A surface crowded with carboxylates poses an awkward chemical problem: a binder must reach the nonpolar side chains among them without leaving charges stripped of water and unpaired. This site on Candida albicans large ribosomal subunit protein eL22 combined an acidic helix and loop, a hydrophobic patch and a very acidic tail. The binder was an antibody Fv. All structures and binding effects described here were computed, not measured.

Target: MAPVTSKKSKSVKKFVVDVAAPVENDVFDQESYVKYLVEHVKVDGIVGNLGNDISITAESDNKVVVVVSGNGSFSGKYLKYLTKKYLKKNQIRDWIRFVSVKQNQYKLQFYAVAEDDEEEEDEE

Starting binder: VH: QLQLQESGPGLVKPSETLTLTCTVSGGSVSSRFYVWVWIRQPPGKGLEWIGHILGSEFISYNPSLKSRVTVSVDTSKNQFSLKLNSVAATDTALYYCARRRLMDPNSGPLIWGQGTLVTVSS VL: QSALTQPASVSGSPGQSITISCTGTSSDVRLLDSVSWYQQHPGKAPELMIYKVSNRPSGVSDRFSGSKSGNTASLTISGLQAEDEADYYCSSRARGNARVFGGGTKLTVL

Here is the predicted structure of the unmutated complex.
Amino acid sequence: MAPVTSKKSKSVKKFVVDVAAPVENDVFDQESYVKYLVEHVKVDGIVGNLGNDISITAESDNKVVVVVSGNGSFSGKYLKYLTKKYLKKNQIRDWIRFVSVKQNQYKLQFYAVAEDDEEEEDEE
Amino acid sequence: QLQLQESGPGLVKPSETLTLTCTVSGGSVSSRFYVWVWIRQPPGKGLEWIGHILGSEFISYNPSLKSRVTVSVDTSKNQFSLKLNSVAATDTALYYCARRRLMDPNSGPLIWGQGTLVTVSS
Amino acid sequence: QSALTQPASVSGSPGQSITISCTGTSSDVRLLDSVSWYQQHPGKAPELMIYKVSNRPSGVSDRFSGSKSGNTASLTISGLQAEDEADYYCSSRARGNARVFGGGTKLTVL
């Protein structure tokens, strides 16, 4: 039997996505991303209604913060999935990686060839 | 060495379509990591961003111009272009093309063309 | 109206310090975290002087500095020289991947 636990203390998780690089390059709209997440996160099979258990905000310093309380069905893997779909919808997926910086902290990063692109032809 | 050269008509009649082309030398317009930009400056007035395009795919426009503006890329000629429909006297301006580089953590500086004056005569 | 407000003109004497302000809306201070400053001499394209509030690109004199406080960004030019006489524009990100410019400030060196 699973132990009886306080939902507020055991399942509180905070996920942070640093979106500075694409925002500072004018190729990413932080508020549009937050709106997309709010509209696409499923809670009890229902999208568009986060209830009291999930909060998604655009914070200062180009951070998007997801706070999950309860025995949340929200994970870093799910955040990555939604983020990749957002990037694809906005036709920027080929430029931006979703990378883990440390536990529950991520950033949007351009692919590594940016610094010398003008001198070289890429071949994959 | 990168060079940007604007070309197009110096004079356009009201209600017609303005088309400007920026020819890129010393770099590729199809580069994955450069953003190609149009900016204008009405005589005696400030700078106004028109729009930009990344990799022929990601495009953003000034909301005040969005209904009339198109930015495009022609890789075969190594050019990018601005099309502005239904021009009026208020579209008279010095038009610049420019390039900036995607960079972590923030964008590189604009490299500007020479500018071309477009007059909309009534 | 422009989302960034600058004074129409500022003047100073050689050797003095002057400050040009760029005021954003009070409801979105994040726009000022990305403020850039451009110098434009007559007949020339604008040249970047300061980016991301206070960073100076290589080749720009350390007489130019940038800062912000609240909803106002500032460009300060110390040791004013005749060649500093130009138009100055602030610029910032806006929603929807847009870029906005202030209306410009004419600096006169007396």
């Amino acid at each position: 039997m699973a132990p009886v636990t306080s939902k507020k203390s055991k399942s509180v998780k905070k996920f942070v996505v640093d979106v500075a690089a694409p925002v500072e390059n004018d190729v990413f709209d932080q508020e549009s991303y937050v709106k997309y997440l709010v509209e696409h996160v499923k809670v009890d099979g229902i999208v568009g209604n986060l209830g009291n258990d999930i909060s998604i905000t655009a914070e200062s310093d180009n951070k998007v913060v997801v706070v999950v309380s309860g025995n949340g069905s929200f994970s870093g893997k799910y955040l990555k999935y939604l983020t990749k779909k957002y990037l694809k919808k906005n036709q920027i997926r080929d430029w931006i990686r979703f990378v883990s910086v440390k536990q529950n902290q991520y950033k949007l990063q351009f692919y590594a060839v940016a610094e010398d692109d003008e001198e070289e032809e890429d071949e994959e | 060495q990168l060079q940007l050269q604007e070309s197009g008509p110096g004079l356009v009649k009201p209600s017609e379509t303005l088309t400007l082309t920026c020819t890129v030398s010393g770099g590729s317009v199809s580069s994955r990591f450069y953003v190609w930009v149009w900016i204008r400056q009405p005589p005696g007035k400030g700078l106004e961003w028109i729009g930009h395009i990344l990799g022929s795919e990601f495009i953003s426009y000034n909301p005040s111009l969005k209904s009339r503006v198109t930015v495009s890329v022609d890789t075969s000629k190594n050019q990018f272009s601005l099309k502005l429909n239904s021009v009026a006297a208020t579209d008279t301006a010095l038009y610049y093309c420019a390039r900036r580089r995607l960079m972590d953590p923030n964008s590189g500086p604009l490299i500007w063309g020479q500018g071309t004056l477009v007059t909309v005569s009534s | 109206q422009s989302a960034l407000t600058q004074p129409a003109s500022v003047s100073g004497s050689p050797g003095q310090s002057i400050t040009i302000s760029c005021t954003g809306t009070s409801s979105d201070v994040r726009l000022l975290d990305s403020v850039s400053w451009y110098q434009q001499h007559p007949g020339k394209a604008p040249e970047l002087m300061i980016y991301k509030v206070s960073n100076r690109p290589s080749g720009v004199s350390d007489r130019f500095s940038g800062s912000k406080s609240g909803n106002t960004a500032s460009l300060t030019i110390s040791g004013l020289q005749a060649e500093d006489e130009a138009d100055y524009y602030c610029s910032s990100r806006a929603r929807g991947n847009a870029r906005v410019f202030g209306g410009g400030t004419k600096l006169t060196v007396l």

The prefixes H: and L: mark the binder's heavy and light chains, and target residues have no prefix. Numbering is sequential along each chain. Each mutant was made from the best design so far, called the template.

## Mutant 1: H:p.Pro109Arg

H:Pro109, in CDR-H3, had no stable contact with the target. In this binder, H:p.Pro109Arg did not alter predicted binding. The arginine only grazed Glu123, probably too loosely to profit from the opposite charge. The starting binder remained the template.

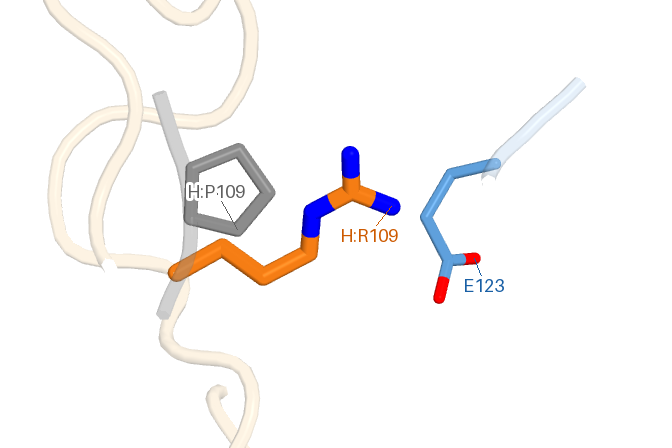
H:p.Pro109Arg near Glu123, with the old side chain gray, the new one orange and target residues blue. Here and below, any dashes link polar atoms that lie close in one sampled model; only those that persist from model to model count as bonds in the text.

## Mutant 2: H:p.Ser107Asp

H:Ser107, also in CDR-H3, rested against Asn25. The prediction for H:p.Ser107Asp was affinity-reducing. The binder shifted, keeping that contact and adding a main-chain hydrogen bond with Glu24, but the new carboxylate lay close to Asp26. Repulsion probably outweighed the added bond.

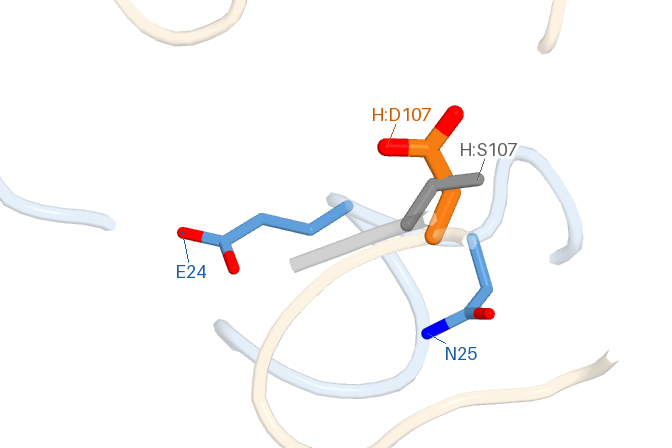
H:p.Ser107Asp with Glu24 and Asn25.

## Mutant 3: H:p.Leu54Trp

H:Leu54, in CDR-H2, lay against Trp95. With H:p.Leu54Trp, the binder was expected to bind less avidly. The indole reached Val27, Ile92, Trp95, Ile96 and Phe110, but the pose moved and H:Arg32 lost its backbone hydrogen bond to Trp95. The larger ring apparently gained contacts at its neighbours' expense.

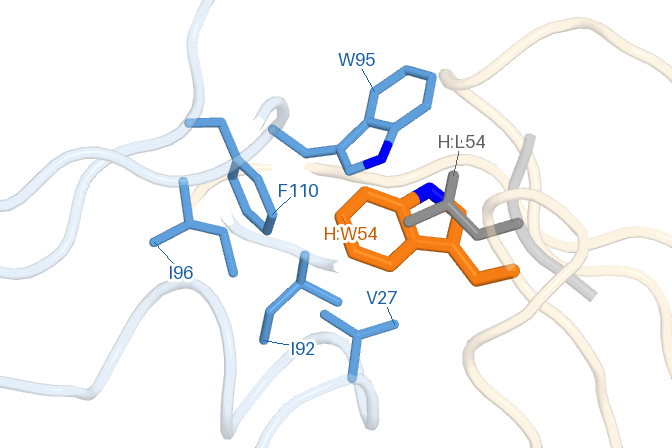
H:p.Leu54Trp among Val27, Ile92, Trp95, Ile96 and Phe110.

## Mutant 4: H:p.Leu102Tyr

H:Leu102, in CDR-H3, packed against Asn25 and Phe110. H:p.Leu102Tyr registered as a large predicted regression from the template. The complex could not be modelled reliably, so no contacts explained the loss. A longer, rigid, hydroxyl-bearing side chain may simply not have fitted.

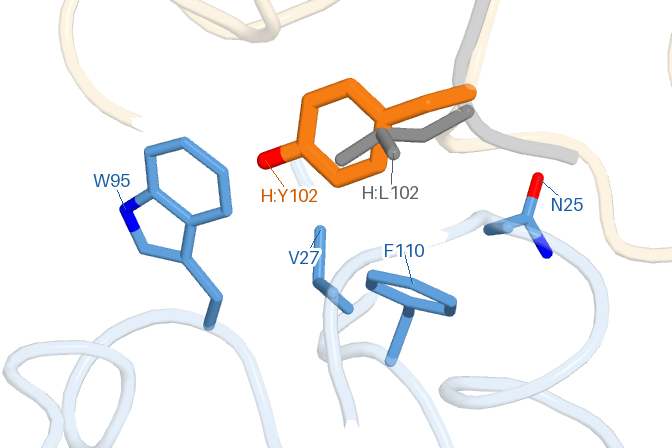
H:p.Leu102Tyr with Asn25, Val27, Trp95 and Phe110.

## Mutant 5: H:p.Met103Ser and H:p.Pro105Gly

In CDR-H3, the H:Met103 backbone hydrogen-bonded to Asn25, while H:Pro105 brushed Ala20, Ala21, Glu24 and Asn25. Together, H:p.Met103Ser and H:p.Pro105Gly left predicted binding about the same, and the pair was not kept. Serine preserved the backbone bond and glycine still skimmed Ala21 and Glu24, which may explain the tolerance.

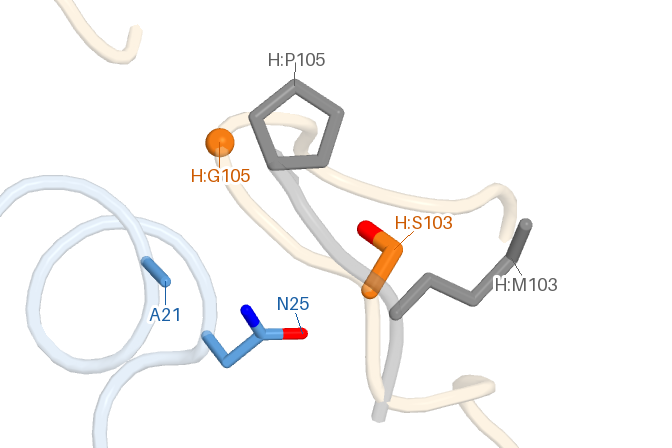
H:p.Met103Ser and H:p.Pro105Gly with Ala21 and Asn25.

## Mutant 6: H:p.Val35Leu and H:p.Pro109Arg

Neither H:Val35, in CDR-H1, nor H:Pro109 touched the target consistently. The pairing of H:p.Val35Leu with H:p.Pro109Arg was computed to be affinity-enhancing and became the template. Leucine just reached Asn25 and Val27, the arginine found no lasting partner, and a shifted pose brought H:Met103 against Phe110. Since the arginine alone had been neutral, the longer leucine probably mattered, alone or in combination.

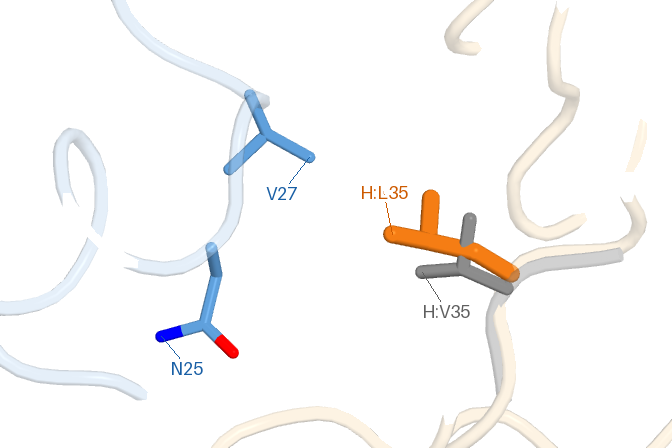
H:p.Val35Leu with Asn25 and Val27.

## Mutant 7: L:p.Asn55Thr

L:Asn55, in CDR-L2, had no regular partner on the target. With L:p.Asn55Thr, the binder was expected to bind much as before. Threonine found no partner either, as seemed reasonable for a small polar exchange outside the interface. The template stood.

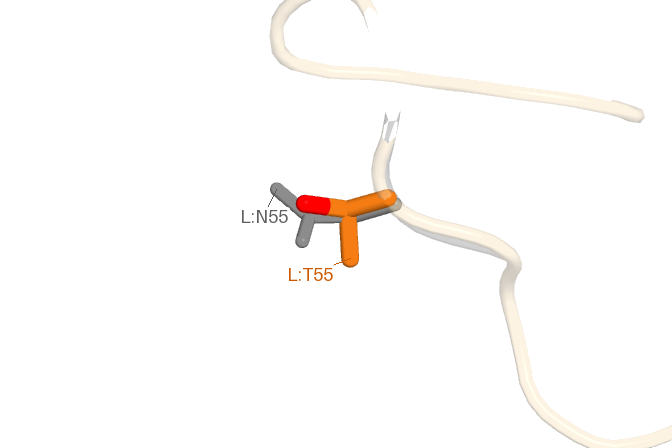
L:p.Asn55Thr, with the old binder laid onto the new pose and no target residue near enough to draw.

## Mutant 8: L:p.Asn97Arg

L:Asn97, in CDR-L3, lay against Asp26, Val27 and Phe28 and hydrogen-bonded to the backbone of Phe28 and Asp29. L:p.Asn97Arg was a predicted step back from the template. Arginine still packed along this loop and bonded to Asn90, but the backbone bonds vanished, as did that from L:Gly96 to Asp29. The short amide's geometry seemed worth more than a positive charge.

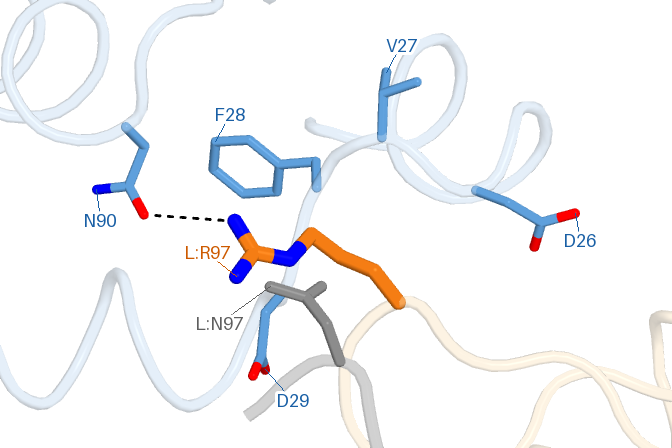
L:p.Asn97Arg with Asp26, Val27, Phe28, Asp29 and Asn90.

## Mutant 9: H:p.Met103Ile

H:Met103 now touched Phe110 as well as bonding to Asn25 through its backbone. In this binder, H:p.Met103Ile did not alter computed binding and was set aside. Isoleucine kept both interactions, suggesting that neither required methionine's particular shape.

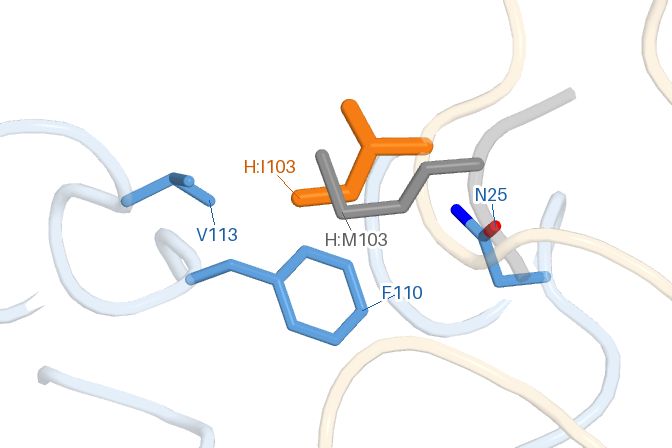
H:p.Met103Ile with Asn25, Phe110 and Val113.

## Mutant 10: H:p.Met103Ser

The same methionine, contacting Asn25 and Phe110, was next changed to serine alone. H:p.Met103Ser was predicted to be affinity-enhancing and joined the template. Serine gave up Phe110 but kept the backbone bond. As the pose shifted, H:Leu35 settled against Val27 and H:Asn106 bonded to Asn25.

A smaller side chain may have allowed a seating that methionine and isoleucine did not. Mutant 5 had carried this serine without benefit, but on the earlier template and alongside H:Gly105, so context appeared to matter.

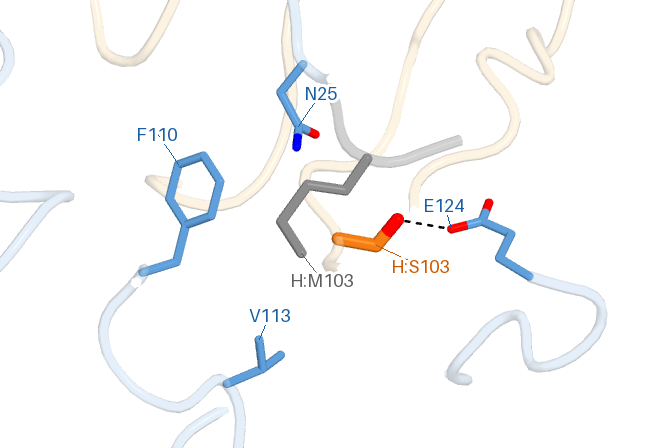
H:p.Met103Ser with Asn25, Phe110, Val113 and Glu124.

## Mutant 11: H:p.Ser107Arg

H:Ser107 had no persistent contact in this template. With H:p.Ser107Arg, the binder was modelled to bind about as avidly as before, and the template stayed. In a shifted pose, arginine formed salt bridges with Asp117, Glu120 and Glu123. Such pairs may have earned little because the tail was probably mobile and well hydrated.

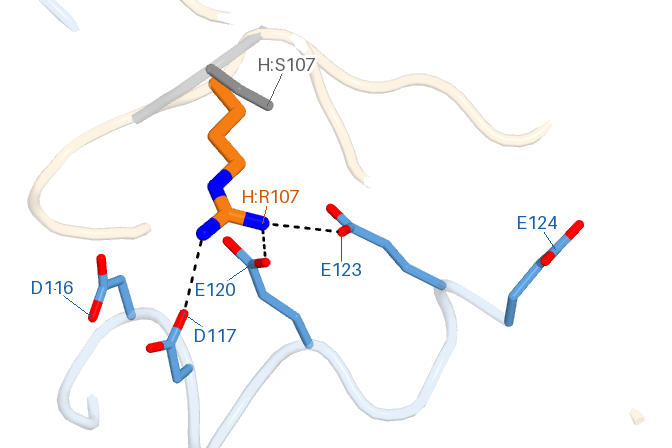
H:p.Ser107Arg with Asp116, Asp117, Glu120, Glu123 and Glu124.

## Mutant 12: H:p.Asp104Met

H:Asp104, in CDR-H3, touched Ala21 and sat near the like charge of Glu24. H:p.Asp104Met brought no predicted change from the template and was not retained. Methionine removed that repulsion and packed against Ala20, Ala21 and Glu24, but H:Leu35 lost Val27, perhaps cancelling the benefit.

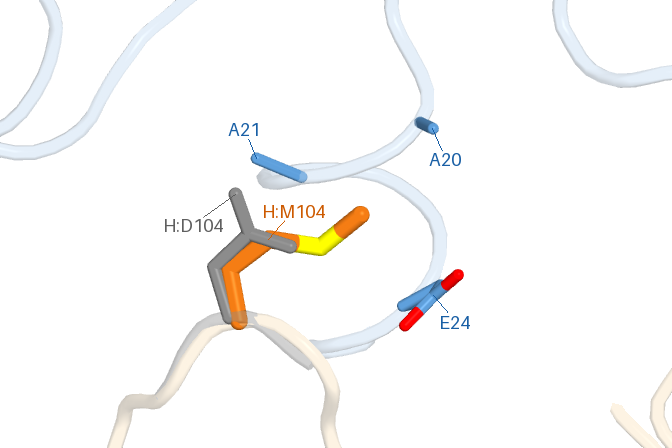
H:p.Asp104Met with Ala20, Ala21 and Glu24.

## Mutant 13: H:p.Gly55Trp

H:Gly55, in CDR-H2, made only glancing contact with Trp95. In this binder, H:p.Gly55Trp left predicted binding essentially unaltered and was not adopted. The new indole lay against Trp95 and the pose shifted, so the added packing may have been offset by the cost of accommodating it.

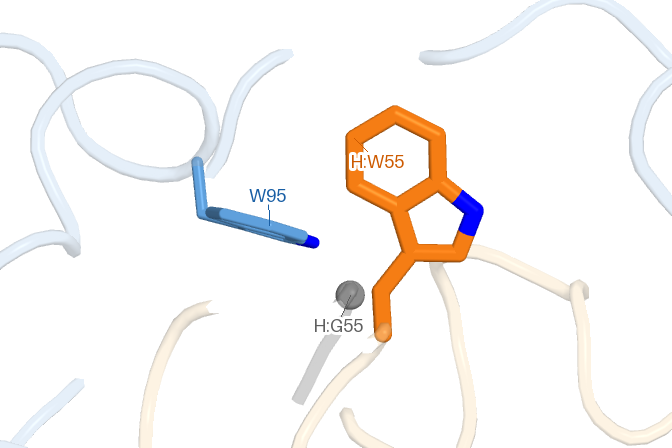
H:p.Gly55Trp beside Trp95.

## Mutant 14: H:p.Tyr34Val

H:Tyr34, in CDR-H1, just reached Glu119. The computed verdict on H:p.Tyr34Val was slightly affinity-enhancing, and it entered the template. Valine made no stable contact itself, but neighbouring H:Phe33 gained packing against Trp95, and L:Arg95 against Asp29. The small benefit was probably indirect.

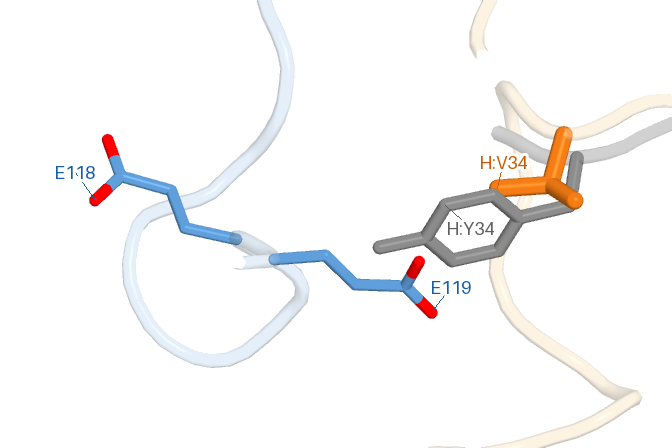
H:p.Tyr34Val with Glu118 and Glu119.

## Mutant 15: H:p.Ser107Pro

H:Ser107 now brushed Glu123. With H:p.Ser107Pro, the binder was expected to bind much as before, so serine stayed. Proline only grazed Glu24. Of the replacements at this position, only aspartate had hurt, consistent with a problem of charge rather than shape, although it was tried on an earlier template.

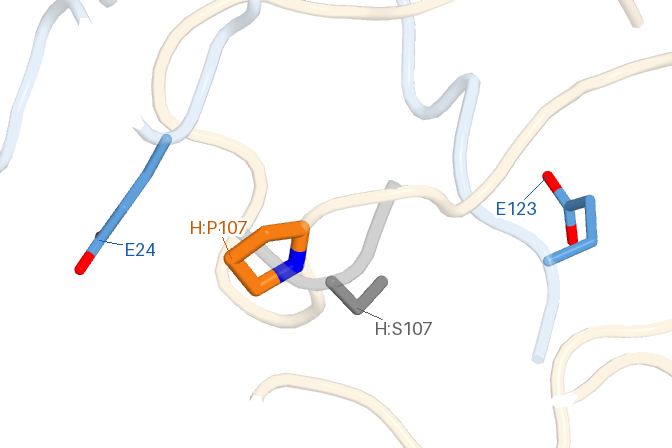
H:p.Ser107Pro with Glu24 and Glu123.

## Mutant 16: H:p.Pro105Gly

H:Pro105 lightly touched Glu24. On its own, H:p.Pro105Gly amounted to no predicted change from the template and was left out. Glycine held no contact and the pose moved, suggesting that the proline ring had contributed little.

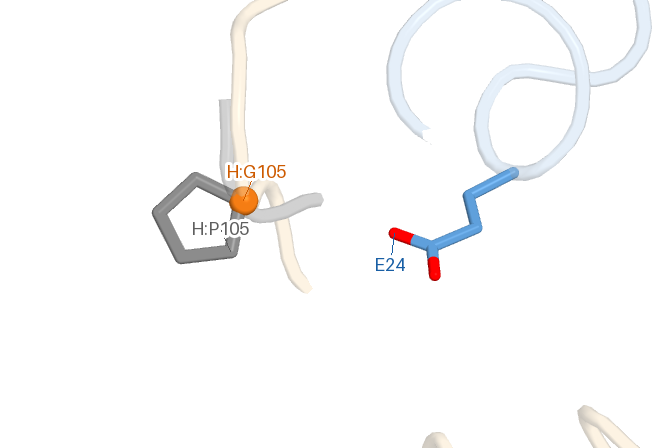
H:p.Pro105Gly near Glu24.

## Mutant 17: H:p.Leu35Ala

H:Leu35 rested against Val27. In this binder, H:p.Leu35Ala sharply reduced predicted binding. Alanine lost that contact, the pose shifted, and the hydrogen bonds from H:Arg32 to Trp95 and from H:His52 to Asp26 disappeared. Valine had also fallen short of the target, so leucine's reach probably helped seat the surrounding interface.

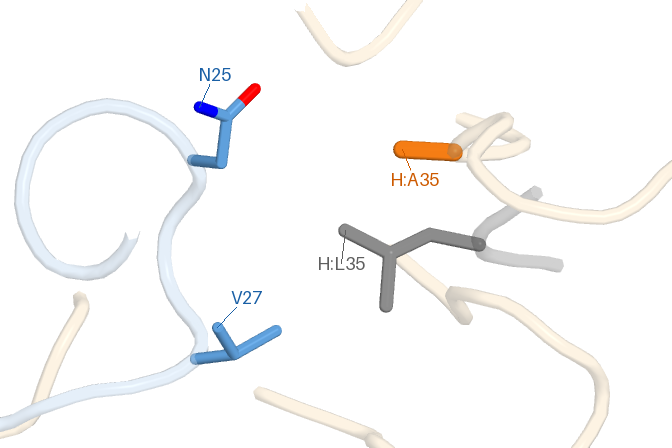
H:p.Leu35Ala with Asn25 and Val27.

## Mutant 18: L:p.Ser58Lys and L:p.Arg95His

L:Ser58, in CDR-L2, had no settled contact, while L:Arg95, in CDR-L3, touched Glu31 and formed a salt bridge with Asp29. Together, L:p.Ser58Lys and L:p.Arg95His were predicted to be affinity-neutral, and neither was kept. Lysine paired with Glu119 and made a backbone hydrogen bond to Glu118, whereas histidine only skimmed Asp29 and Glu31. A gain may have balanced a loss, or both may have mattered little.

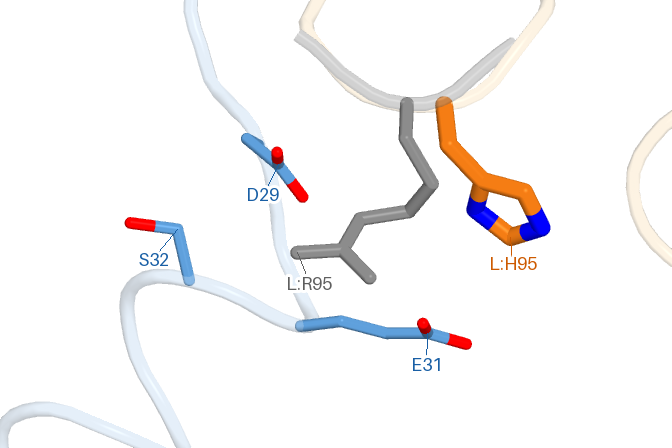
L:p.Arg95His with Asp29, Glu31 and Ser32.

## What the predictions favored

The best design was mutant 14, carrying H:p.Tyr34Val, H:p.Val35Leu, H:p.Met103Ser and H:p.Pro109Arg. It was predicted to bind far better than the starting binder, and its interface was modelled with confidence.

Final binder: VH: QLQLQESGPGLVKPSETLTLTCTVSGGSVSSRFVLWVWIRQPPGKGLEWIGHILGSEFISYNPSLKSRVTVSVDTSKNQFSLKLNSVAATDTALYYCARRRLSDPNSGRLIWGQGTLVTVSS VL: QSALTQPASVSGSPGQSITISCTGTSSDVRLLDSVSWYQQHPGKAPELMIYKVSNRPSGVSDRFSGSKSGNTASLTISGLQAEDEADYYCSSRARGNARVFGGGTKLTVL

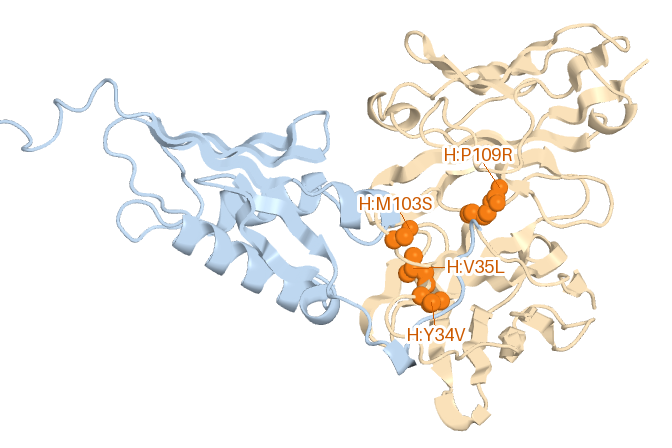
The whole final complex, with the target pale blue, the binder pale orange and the side chains that differ from the start as orange spheres.

The predictions favored medium-sized aliphatic side chains on the hydrophobic patch: H:Leu35 against Val27, H:Leu54 against Trp95 and H:Leu102 against Phe110. H:Phe33 and H:Phe58, which were never varied, added aromatic packing. Along the acidic helix and loop, the preference was for compact polar residues, with the L:Asn97 amide bonding to the target backbone and a small serine at H:103 beside Asn25. Untested basic residues paired with the charges there: H:Arg100 and L:Arg99 with Asp26, L:Lys52 with Glu24 and L:Arg30 with Glu31.

The predictions argued against large aromatics at H:54 or H:102, a shortened side chain at H:35, arginine at L:97 and an acid at H:107 near Asp26. Extra salt bridges to the tail brought no clear gain. They favored instead a close fit around Asn25, Val27 and Trp95 that preserved the backbone hydrogen bonds.